Designing a minibinder against GlcG

The target is the bacterial Glc operon protein GlcG.

Target sequence: MDYTRTVHDLTLIAAQTLIDYGLQLATERNVKISIAIADRAGALLAFLRMDDAPMVTIDVAIGKAHSAALLNAPSKQFEDFINTGITSMVTTPNILPLQGGVPVIHKDHVVGAVGISGASGYVDNEIATILADYVK

Starting binder sequence: MSEELEELIEEMFELFDDEEARDILQFLGRMVEDLFKELAEISSEEEAEKLRKVYESDMIQILRFLIRRKQ

Every structure and every effect on binding described here is computed, not measured.

Round 1. R30D+F65I alters two helices of the starting binder. R30 on helix 2 hydrogen-bonds to the backbone of target G118, and F65 on helix 3 rests against target D59, G63 and L96. When the pair is introduced, the predicted complex is far weaker, and the starting design remains the running best. The variant has no reliable placement on the target. Losing either the hydrogen bond or the broad aromatic ring could be responsible.

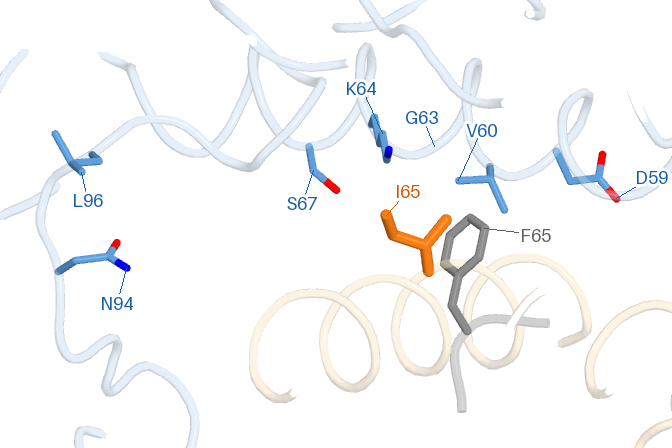
F65I is shown with the old side chain gray, the new one orange and target residues, including D59, G63 and L96, blue. Only one of the repeated predictions is pictured each time, with dashes for its possible hydrogen bonds; the text follows the consensus of the predictions, so the two can differ.

Round 2. R22L replaces a helix 2 arginine that has no lasting contact with the target. Once it is made, the predicted interaction is strengthened, and R22L enters the running best. The leucine makes no lasting contact either, so the contacts do not explain the gain.

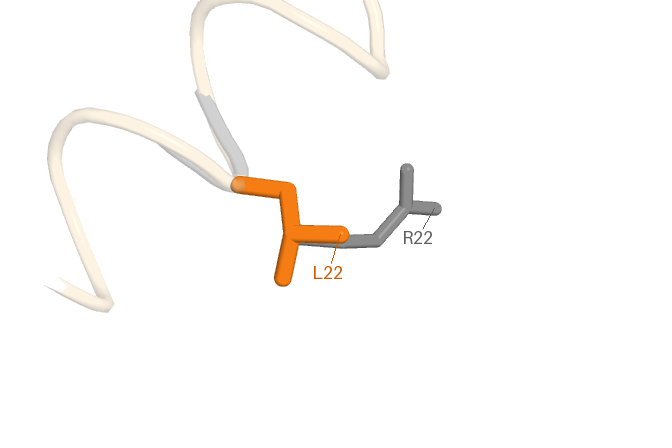
R22L is shown, with no target residue near enough to draw.

Round 3. L66K+R69N changes helix 3, where L66 touches target V56 and R69 forms a salt bridge with target D59. Against the target, the pair makes for a far worse predicted binder and is dropped. No dependable bound arrangement emerges. A charge beside a valine and a missing salt bridge are both plausible costs, which this round cannot separate.

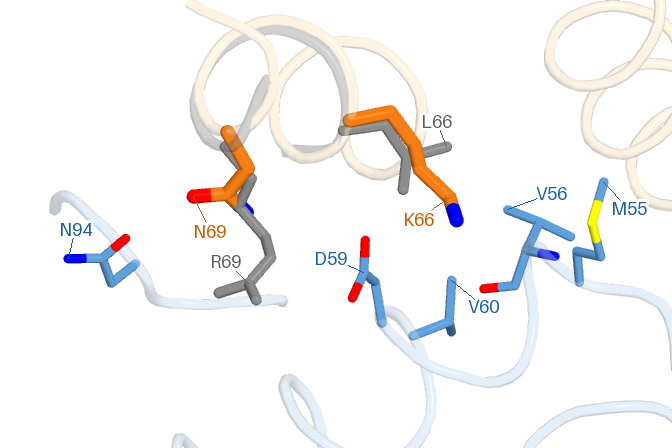
L66K+R69N is overlaid on the earlier design's pose, near target V56 and D59.

Round 4. R30W+D58K replaces R30, which in the running best lies against target P54, and D58, which touches target L98 and sits near the like charge of target E79. In silico, the pair should lower affinity greatly, so it is not kept. W30 still meets P54, while K58 touches L98 and forms a salt bridge with E79. These favorable-looking contacts do not explain the loss: a new salt bridge is no guarantee of a better design.

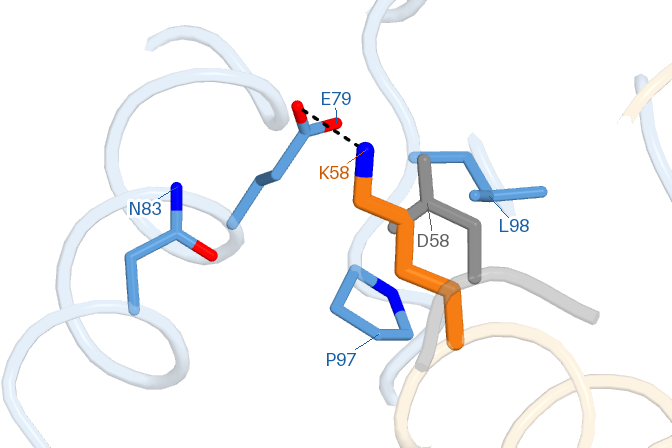
D58K is shown with target E79, N83, P97 and L98.

Round 5. E20K+R30L changes two helix 2 residues: E20 grazes target M55, and R30 contacts target P54. On this prediction, the pair would make binding far weaker, and the running best stands. The variant cannot be placed with confidence, leaving it unclear whether the charge reversal, the leucine or both are at fault.

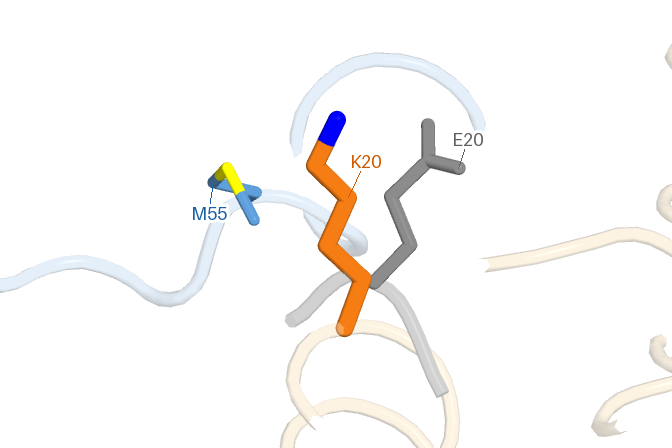
E20K is overlaid on the earlier design's pose, beside target M55.

Round 6. V54D+D58N moves a negative charge along helix 3. V54 touches target N83, and D58 lies against target L98, close to target E79. When these replacements are introduced, the modelled complex is tighter, and both are carried forward. D54 keeps the contact with N83, and N58 rests against E79 and L98. A neutral amide may relieve repulsion from E79 while preserving the aspartate's shape, although its effect is not isolated from that of V54D.

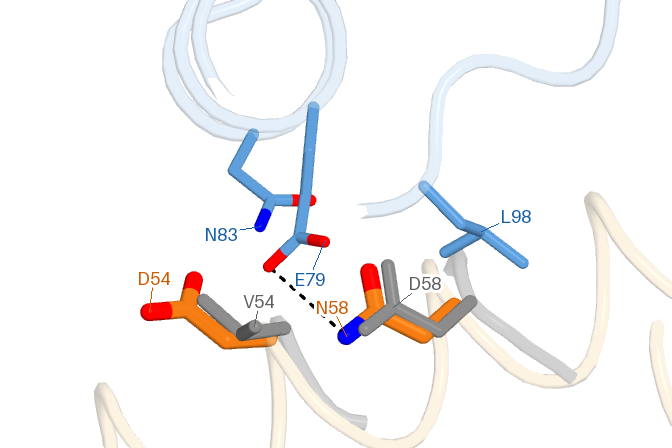
V54D+D58N is shown with target E79, N83 and L98.

Round 7. D54W+F65Y replaces D54, beside target N83, and F65, which contacts target D59, G63, N94 and L96. Once the pair is made, the computed interaction is severely undermined, and neither replacement is kept. W54 meets target E79 instead of N83, and Y65 loses N94. Elsewhere, binder E19 loses its contact with target M55, and binder S57 its hydrogen bond to N83. Added bulk at one or both positions may shift the binder's seating.

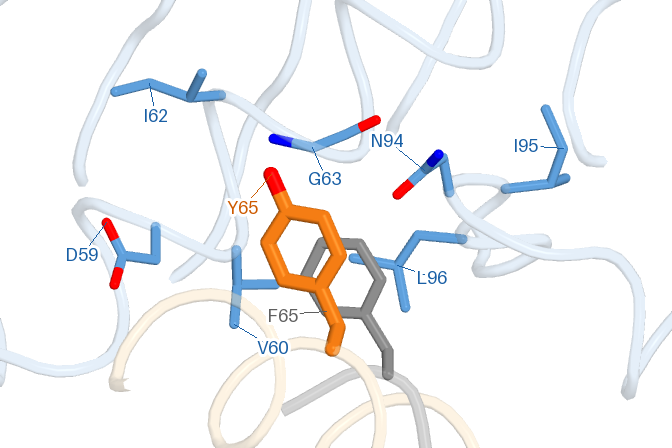
F65Y is shown among target residues including D59, G63, N94 and L96.

Round 8. F65S+R68L removes the same ring from target D59, G63, N94 and L96, along with an arginine that touches target P93. Against the target, this makes for a much worse binder in the prediction, and it is discarded. No trustworthy complex results. Serine is probably too small to fill the ring's place, though R68L may contribute.

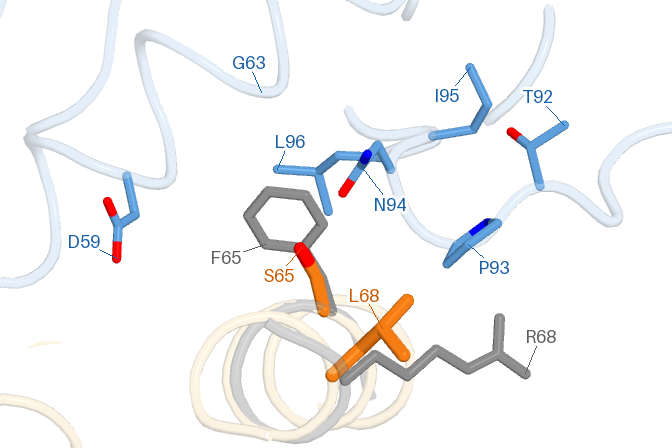
F65S+R68L is overlaid on the earlier design's pose, near target D59, G63, P93 and L96.

Round 9. R30M+S57N replaces R30, now without a persistent target contact, and S57, which hydrogen-bonds to target N83. In silico, the pair should raise affinity, and both join the running best. M30 only brushes target P54 and G118, and N57 only skims target I82 and N83. Such light contacts do not readily account for the gain.

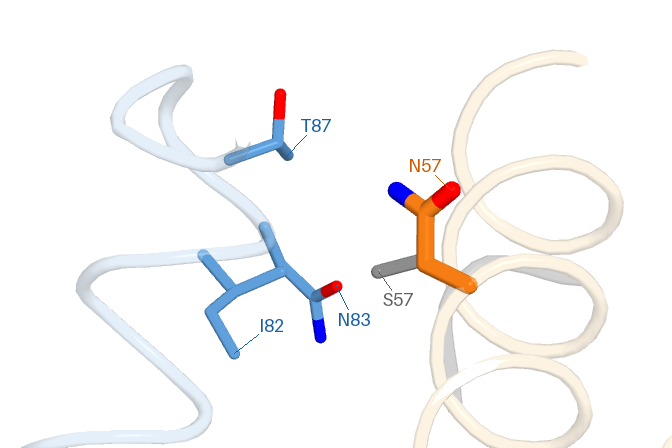
S57N is shown with target I82, N83 and T87.

Round 10. D18K+I62L reverses the charge of D18, which has no stable target contact, and reshapes I62, which leans on target L98. On this prediction, the pair would make binding stronger, and both are retained. K18 finds no lasting partner, and L62 still meets L98. Leucine may fit better or stabilize helix 3, since it generally favors helices more than isoleucine does, but D18K could equally matter.

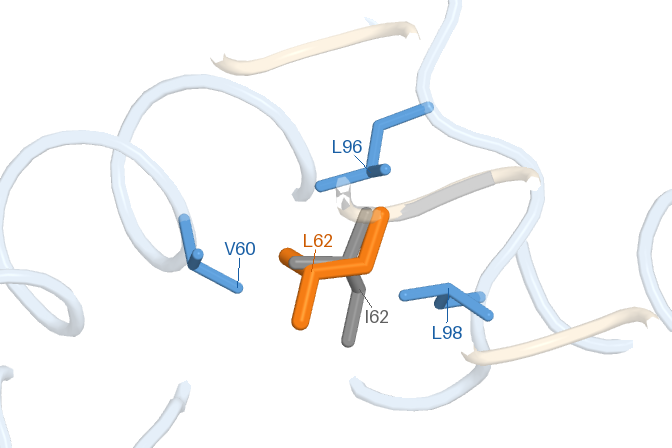
I62L is shown with target V60, L96 and L98.

Round 11. E56D+R69K keeps both charges on helix 3. E56 has no regular target partner, while R69 forms the salt bridge with target D59. When the pair is introduced, the predicted complex is about as tight as before, and the running best is unchanged. K69 touches D59 without the salt bridge, suggesting that the bridge itself is dispensable when a long, positive side chain remains.

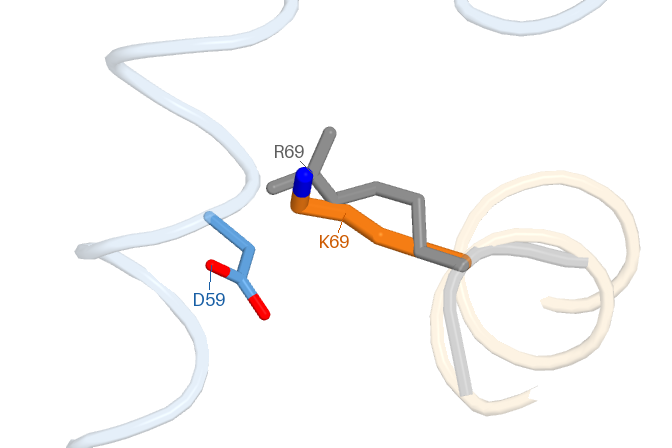
R69K is shown beside target D59.

Round 12. F36E puts a charge in place of a helix 2 ring that has no sustained target contact. Once it is made, the computed interaction is preserved much as in the running best, and F36E is not adopted. E36 also stays out of the interface, which probably explains the indifference.

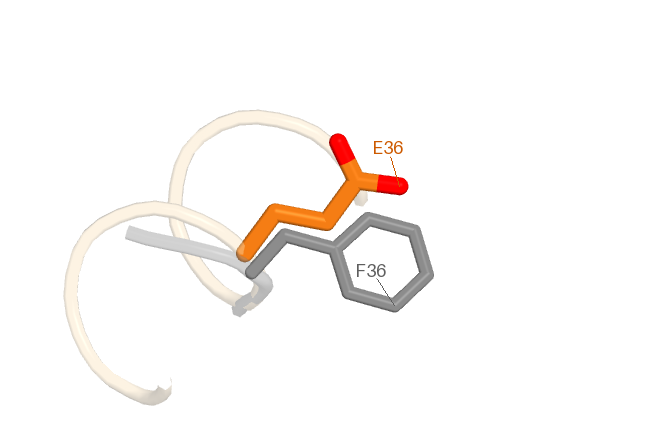
F36E is shown, with no target residue within drawing range.

Round 13. E47D shortens an acidic helix 3 side chain that does not engage the target. Against the target, it makes for an essentially unchanged predicted binder and is not carried forward. D47 keeps the charge and gains no contact, so there is little for the target to sense.

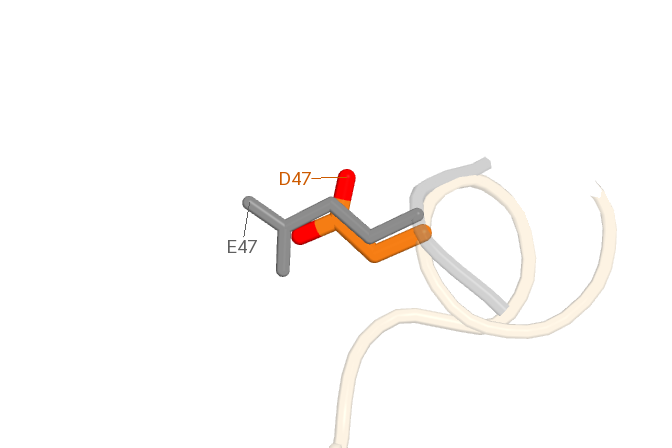
E47D is shown, with no target residue close enough to appear.

Round 14. D23S+L62F alters both contacting helices. D23 lies against target P54 and M55 and hydrogen-bonds to the backbone of target M55 and V56, while L62 touches target L98. In silico, the pair should lower affinity, and it is rejected. S23 keeps the hydrogen bonds and the M55 contact but loses P54, and F62 trades L98 for target V56 and V60. Binder Q26 and M30 gain contacts with target P54 and G118 respectively, and binder N58 gains a hydrogen bond to target E79. These additions apparently fail to offset what is lost at position 23, position 62 or both.

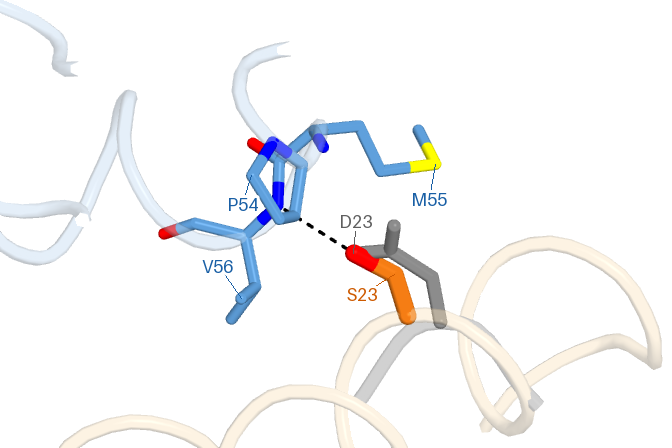
D23S is shown with target P54, M55 and V56.

Round 15. D23I+L62M again replaces the aspartate bonded to the backbone of target M55 and V56, and the leucine beside target L98. On this prediction, the pair would make binding far weaker, so the running best stays. No convincing placement is found. Unlike serine, isoleucine cannot form side-chain hydrogen bonds, which may explain the larger loss, although position 62 also differs.

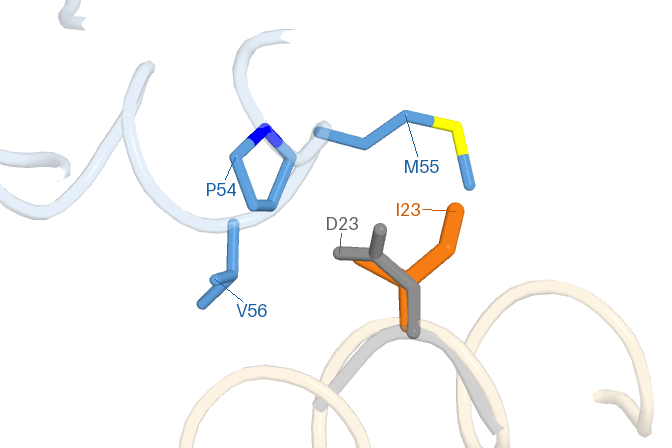
D23I is overlaid on the earlier design's pose, near target P54, M55 and V56.

Round 16. E33D shortens a helix 2 glutamate with no consistent target contact. When it is introduced, the modelled complex is about equally tight, and the replacement is left out. D33 likewise has no steady partner, the likely reason that little changes.

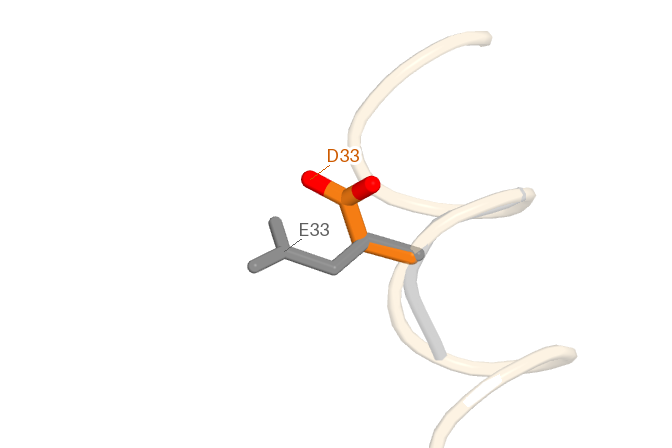
E33D is shown, with no target residue near enough to include.

The overall best design is that of round 10, carrying D18K+R22L+R30M+V54D+S57N+D58N+I62L. It is predicted to bind far better than the starting design.

Final binder sequence: MSEELEELIEEMFELFDKEEALDILQFLGMMVEDLFKELAEISSEEEAEKLRKDYENNMIQLLRFLIRRKQ

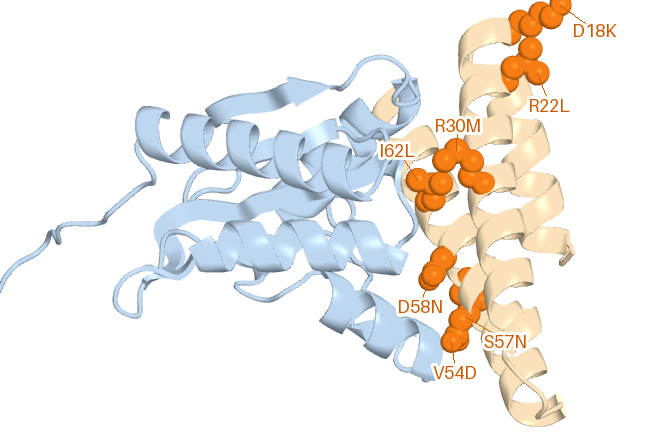
The whole final complex is shown with the target pale blue, the binder pale orange and the side chains that differ from the start as orange spheres.

The predictions favor a binder that presents nonpolar side chains from two helices. Binder I24, F27 and L66 gather around target V56, with F27 also reaching target T57. Binder L62 meets target L98, and F65 lies against target D59, G63 and L96. Phenylalanine appears preferred at position 65: designs with isoleucine, tyrosine or serine there all fare far worse, though each carries a second replacement.

Polar side chains border this core. The predictions favor aspartate at binder position 23 for the backbone of target M55 and V56, and arginine or lysine at 69, facing target D59. At 58 they favor a neutral amide, which in the final design touches target E79 and L98 and hydrogen-bonds to target N83. The rim also includes binder D34 against target S120, D54 against N83, and Q61 against target I82 and P97.

As far as paired replacements can show, the predictions argue against a nonpolar residue at binder position 23, a charge at 66, and large aromatic rings at 30, 54 or 62. Positions 33, 36 and 47 lie outside the interface and tolerate the replacements tried, with no predicted gain.